# Fitting a nanobody to the endoribonuclease YoeB

This site on the bacterial endoribonuclease YoeB mixes nonpolar side chains with many lysines and several aspartates, spread over a strand and neighboring helices. A binder has to cover the oily parts without stranding charged groups or backbone atoms away from water and hydrogen-bond partners.

Target sequence: MWKIDFSQRVLKDAKKIKSANLDSNLKDLLDILKVNPYQPPYEKLSGNLKKYYSRRINIQHRLVYSIDEENQVIKVVSIWSHINKS

Starting nanobody: EVQLVESGGGLVQPGGSLRLSCAASGFIFSILSMAWYRQAPGKGRELVAGIRDDGDTIYADSVKGRFTISRDNAKNTLYLQMNSLRPEDTAVYYCAALSVGIGWDTEDVAYWGQGTLVTVSS

All structures and binding changes here are computed, not measured in a laboratory. Residues are numbered sequentially along each chain, rather than by an antibody scheme. Every substitution is in the nanobody, whose binding loops are CDR1, CDR2 and CDR3. Each variant is made from, and compared with, the best design so far.

## Variant 1

Problem: Gly26 in CDR1 grazes target Lys15, and Asp53 in CDR2 forms a salt bridge with target Lys34. What follows from changing glycine 26 to tyrosine and aspartate 53 to tyrosine?

Solution: Computed binding goes down, and no reliable pose emerges. Losing the salt bridge is a plausible cause, but the two effects cannot be separated.

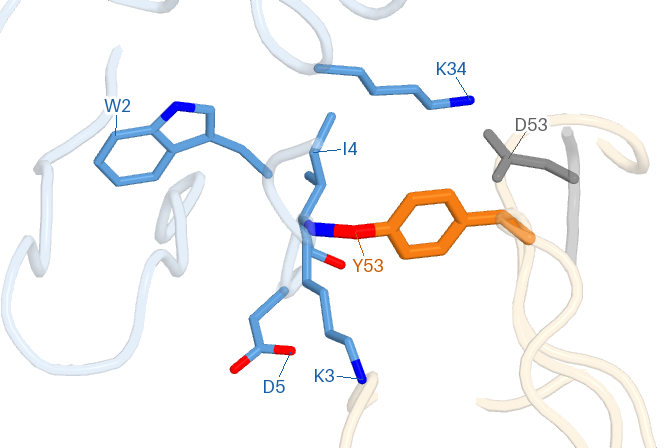
Aspartate 53 to tyrosine near target Lys3 and Lys34, with the old side chain gray, the new one orange and target residues blue. The close-ups each come from a single predicted structure, whose polar contacts are dashed; the text follows the consensus of the predictions, so the two can differ.

## Variant 2

Problem: Ser99 in CDR3 shares a backbone hydrogen bond with target Phe6. What does changing serine 99 to valine do?

Solution: Predicted affinity falls, and the nanobody's placement becomes uncertain. Although the bond needs no side chain, a branched valine may crowd the paired backbones.

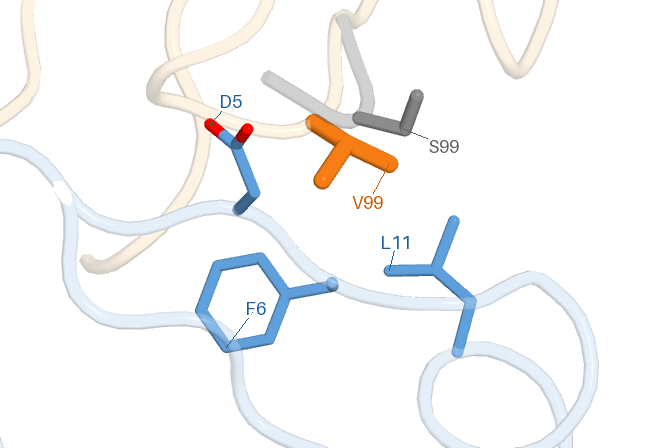
Serine 99 to valine, overlaid on the earlier pose, with target Asp5, Phe6 and Leu11.

## Variant 3

Problem: Asp56 in CDR2 lightly brushes target Lys3. What if aspartate 56 to tryptophan accompanies serine 99 to valine, opposite target Phe6?

Solution: The variant is less likely to bind, by the model, and has no dependable pose. Val99 is unfavorable alone, so the tryptophan's role is unclear.

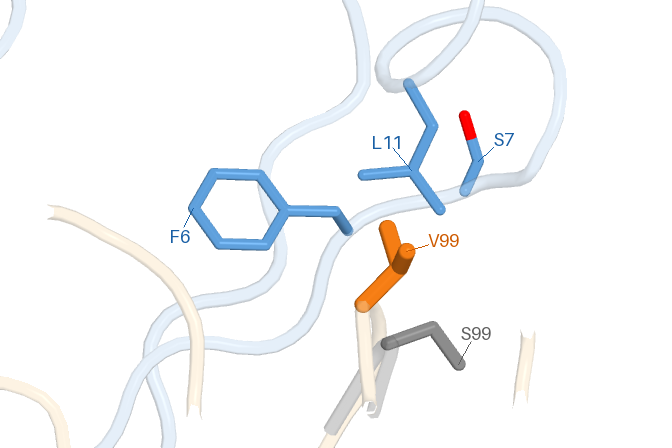
Serine 99 to valine, overlaid on the earlier pose, with target Phe6, Ser7 and Leu11.

## Variant 4

Problem: Gly101 in CDR3 uses its backbone to hydrogen-bond with target Asp5 and the backbone of target Ile4. How does glycine 101 to threonine fare?

Solution: Predicted affinity rises sharply, and Thr101 is carried forward. It keeps the backbone pairing with target Ile4, packs against that residue and adds a side-chain hydrogen bond to its backbone, probably anchoring the loop. The bond to target Asp5 disappears.

Elsewhere, binder Asp53 gains a salt bridge with target Lys27 while approaching the like-charged target Asp31. Binder Val100 now meets target Lys3, and binder Arg52 leaves that lysine, perhaps easing repulsion. Binder Ile102 loses contact with target Val73.

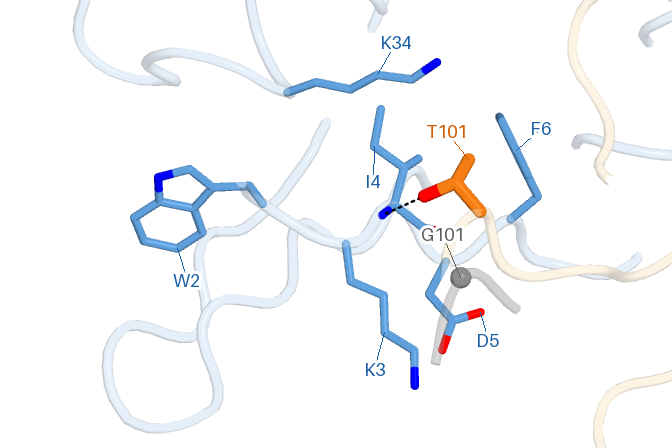
Glycine 101 to threonine, with target Ile4, Asp5 and Lys34.

## Variant 5

Problem: Thr101 holds target Ile4 through packing and hydrogen bonds. What happens on changing threonine 101 to lysine?

Solution: Computed binding goes down steeply, leaving no trustworthy pose. Lysine lacks the hydroxyl, and its long, positive side chain probably sits poorly near the target's lysines.

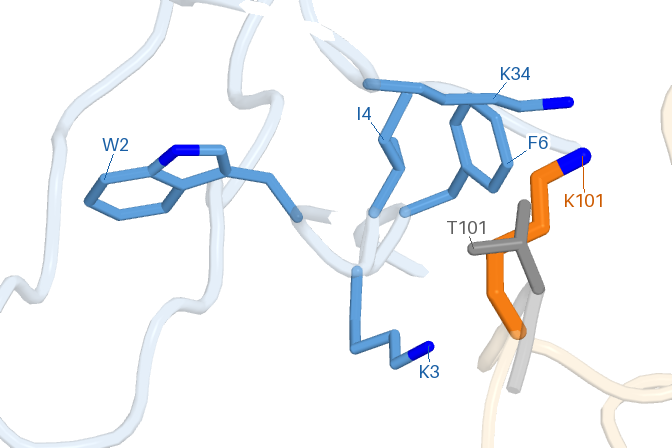
Threonine 101 to lysine, with target Lys3, Ile4 and Lys34.

## Variant 6

Problem: In CDR3, Val100 rests against target Lys3 and Asp5, while Thr101 bonds to target Ile4. What about valine 100 to threonine with threonine 101 to valine?

Solution: Predicted affinity falls a long way, and the complex is poorly defined. The swap nearly preserves shape, suggesting that the hydroxyl's location matters, though neither substitution can be blamed alone.

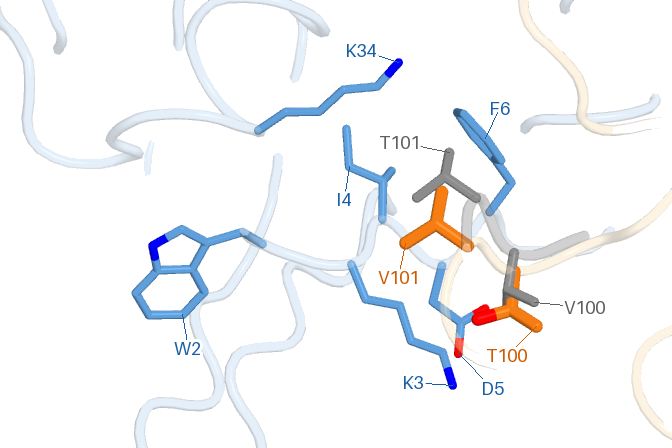
Valine 100 to threonine and threonine 101 to valine, overlaid on the earlier pose, with target Lys3, Ile4 and Asp5.

## Variant 7

Problem: Asp53 forms salt bridges with target Lys27 and Lys34 but lies near target Asp31. How does the design respond to aspartate 53 to tryptophan?

Solution: By the model, it is far less likely to bind. Trp53 lies against target Leu30, Asp31 and Lys34, while binder Ile28 loses target Ile17. The added packing apparently cannot replace the salt bridges, even with the repulsion gone.

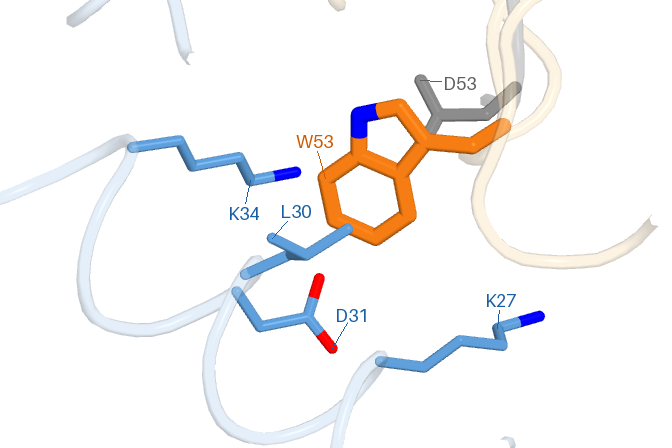
Aspartate 53 to tryptophan, with target Lys27, Leu30, Asp31 and Lys34.

## Variant 8

Problem: Val100 sits against Lys3 and Asp5 on the target strand. What comes of changing valine 100 to tyrosine?

Solution: Computed binding goes down greatly, with no convincing placement. The aromatic ring may be too bulky to let CDR3 lie along the strand.

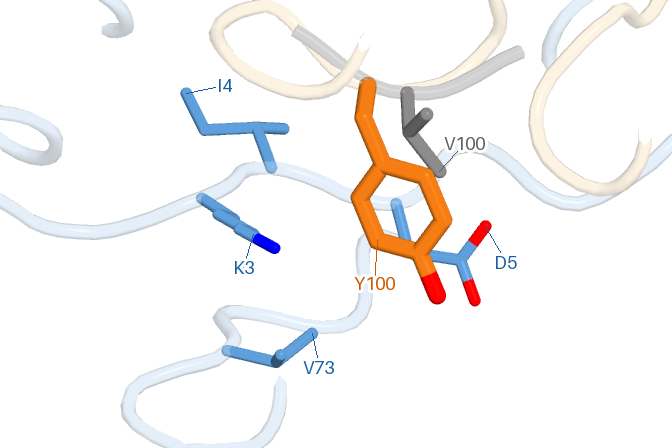
Valine 100 to tyrosine, with target Lys3, Asp5 and Val73.

## Variant 9

Problem: Ile58 in CDR2 has no consistent contact with the target. What does isoleucine 58 to asparagine do?

Solution: Predicted affinity rises, and Asn58 joins Thr101 in the best design so far. The asparagine has no consistent target contact either, so the contacts do not explain the gain.

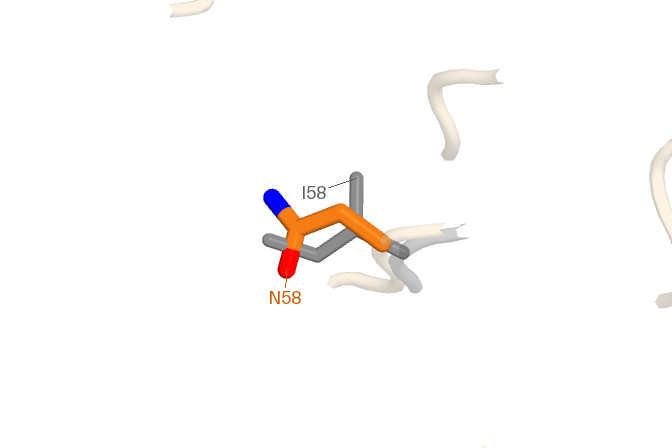
Isoleucine 58 to asparagine, with no target residue close enough to draw.

## Variant 10

Problem: Val100 leans on target Lys3 and Asp5. How does valine 100 to alanine fare?

Solution: Predicted affinity falls sharply. Ala100 only skims target Lys3, Ile4 and Asp5, so its methyl group seems too small to supply valine's packing.

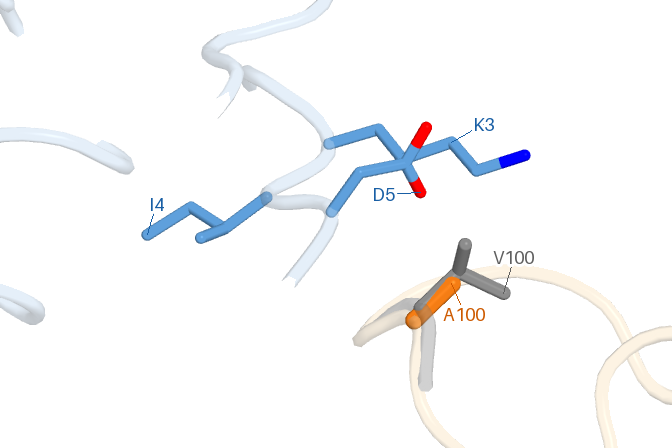
Valine 100 to alanine, with target Lys3, Ile4 and Asp5.

## Variant 11

Problem: Ile102 in CDR3 packs against target Lys3. What is the effect of isoleucine 102 to valine?

Solution: Computed binding goes down. Val102 still meets the same lysine, so the contacts offer no clear explanation, though the shorter side chain may bury less surface.

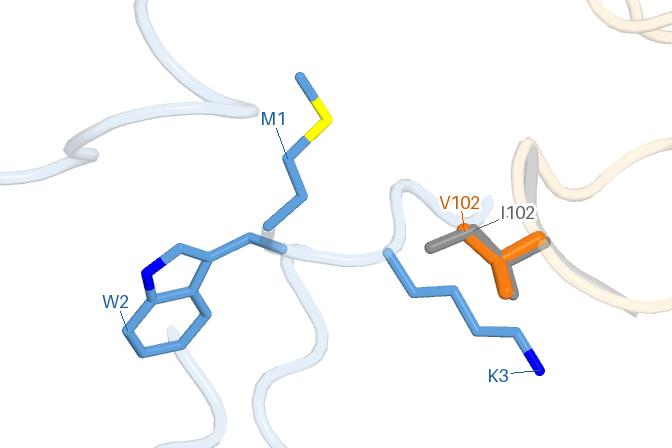
Isoleucine 102 to valine, with target Met1, Trp2 and Lys3.

## Variant 12

Problem: Val100 offers a nonpolar surface to target Lys3 and Asp5. What follows from valine 100 to histidine?

Solution: The model finds this variant much less likely to bind and cannot place it reliably. Together with tyrosine and alanine, histidine suggests a narrow preference for valine's size and shape.

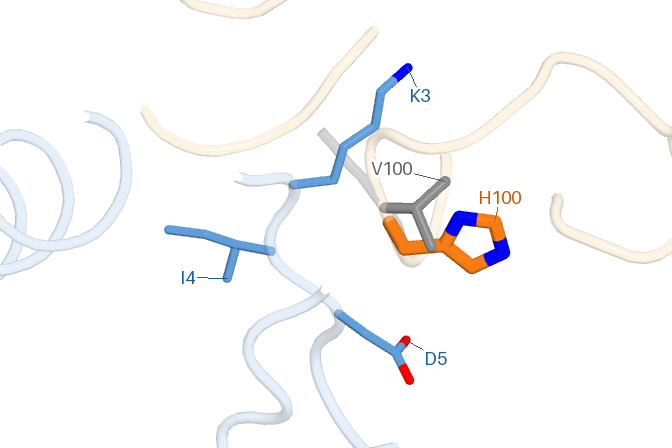
Valine 100 to histidine, with target Lys3, Ile4 and Asp5.

## Variant 13

Problem: Phe27 in CDR1 grazes target Lys18, and Tyr111 in CDR3 rests on target Leu11. What happens with phenylalanine 27 to leucine and tyrosine 111 to phenylalanine?

Solution: Computed binding goes up, and both substitutions are kept. Leu27 brushes target Leu11 and Lys15, while Phe111 packs against target Leu11 and Lys12. Binder Ile28 trades target Ile17 for Lys15, and binder Leu32 loses target Leu11. The loops may settle better on this helix, but neither substitution can take sole credit.

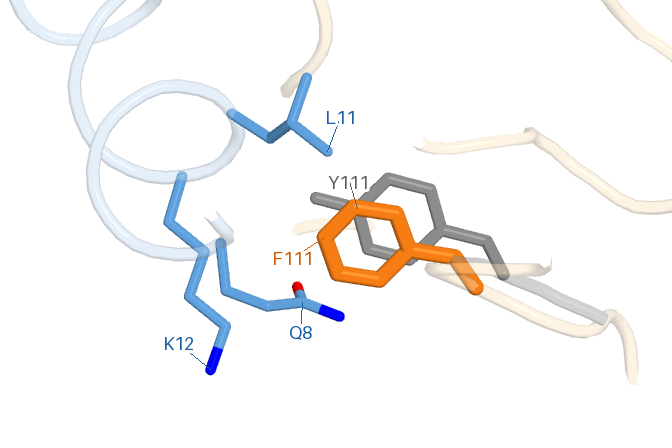
Tyrosine 111 to phenylalanine, with target Gln8, Leu11 and Lys12.

## Variant 14

Problem: Gly26 now makes glancing contact with target Leu11 and Lys15. What does glycine 26 to tryptophan do?

Solution: Predicted affinity falls. Trp26 lies against target Lys15, while binder Ile28 shifts from that lysine back to target Ile17. The ring may displace a useful contact, or the loop may need glycine's flexibility.

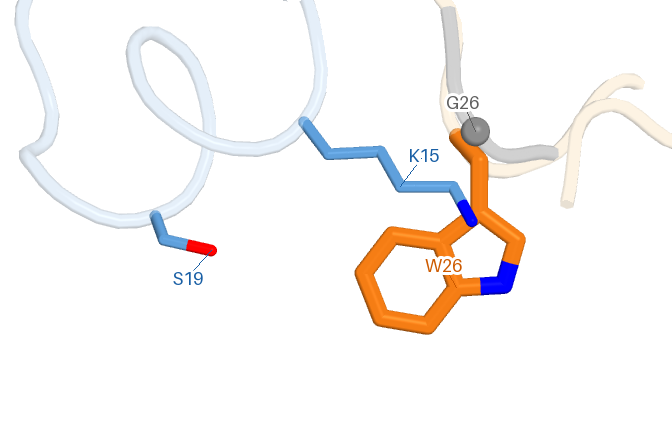
Glycine 26 to tryptophan, with target Lys15 and Ser19.

## Variant 15

Problem: Ile28 in CDR1 nestles against target Ala14, Lys15 and Asp23. How does isoleucine 28 to proline fare?

Solution: The variant is less likely to bind, by the model. Pro28 meets target Leu11 and Ala14, and binder Ile31, Leu32 and Phe111 pick up target Leu26, Leu11 and Gln8, respectively. These additions apparently fail to offset proline's shorter reach or its constraint on the backbone.

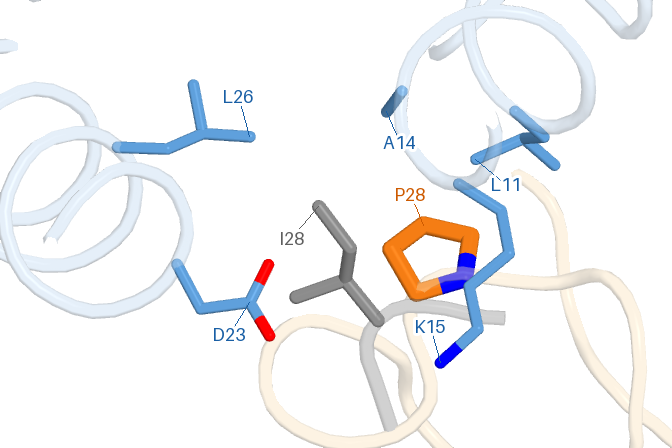
Isoleucine 28 to proline, with target Leu11, Ala14, Lys15 and Asp23.

## Variant 16

Problem: Leu27 skims target Leu11 and Lys15, while Thr101 bonds to target Ile4 and now also rests against target Lys34. What about leucine 27 to glycine with threonine 101 to leucine?

Solution: Computed binding goes down steeply, and the pose is unresolved. Losing threonine's hydroxyl would fit the other results at position 101, but Gly27 may also contribute by loosening CDR1.

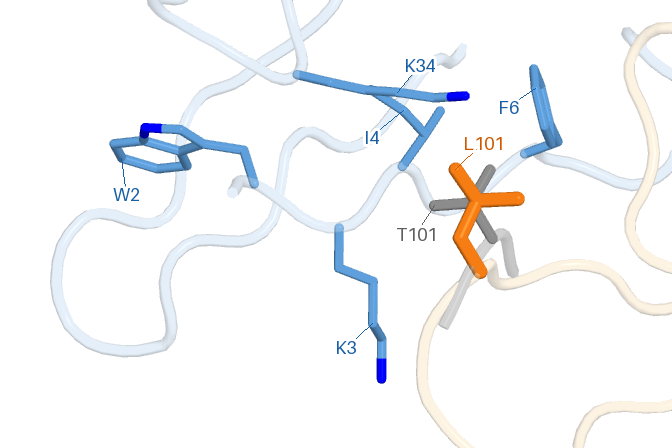
Threonine 101 to leucine, overlaid on the earlier pose, with target Ile4, Phe6 and Lys34.

## Variant 17

Problem: Ala110 in CDR3 just reaches target Gln8 and Leu11. What results from alanine 110 to aspartate?

Solution: Predicted affinity falls greatly, and no credible pose remains. A carboxylate beside the target's leucine may lose water without gaining a charged partner.

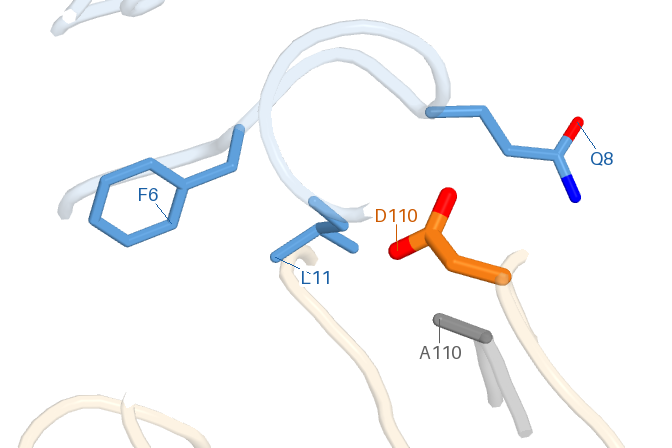
Alanine 110 to aspartate, with target Phe6, Gln8 and Leu11.

## The overall best design

Variant 13 is the best overall, with predicted binding far above the start. It combines glycine 101 to threonine, isoleucine 58 to asparagine, phenylalanine 27 to leucine and tyrosine 111 to phenylalanine, and its interface is modelled with confidence.

Final sequence: EVQLVESGGGLVQPGGSLRLSCAASGLIFSILSMAWYRQAPGKGRELVAGIRDDGDTNYADSVKGRFTISRDNAKNTLYLQMNSLRPEDTAVYYCAALSVTIGWDTEDVAFWGQGTLVTVSS

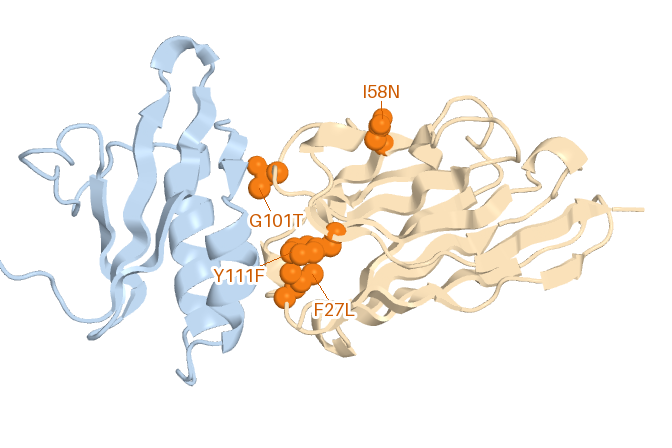
The whole final complex, with the target pale blue, the binder pale orange and side chains that differ from the start as orange spheres.

## What this target wants from a binder

The predictions favor a CDR3 whose backbone pairs with target Ile4 and Phe6. Its side chains matter too: a small serine at 99, a compact valine at 100, a threonine at 101 that both packs and hydrogen-bonds, and an isoleucine at 102 against target Lys3.

Elsewhere, they favor nonpolar packing from binder Ile28, Ile31, Leu32 and Phe111 against the target's helices and Phe6, with binder Asp53 supplying a negative charge for target Lys27 and Lys34. Binder Asn58 is preferred for reasons the contacts do not reveal.

They argue against aromatic rings at binder positions 26, 53 and 100, shorter side chains at 100 and 102, valine at 99, proline at 28, aspartate at 110, and giving up the threonine at 101.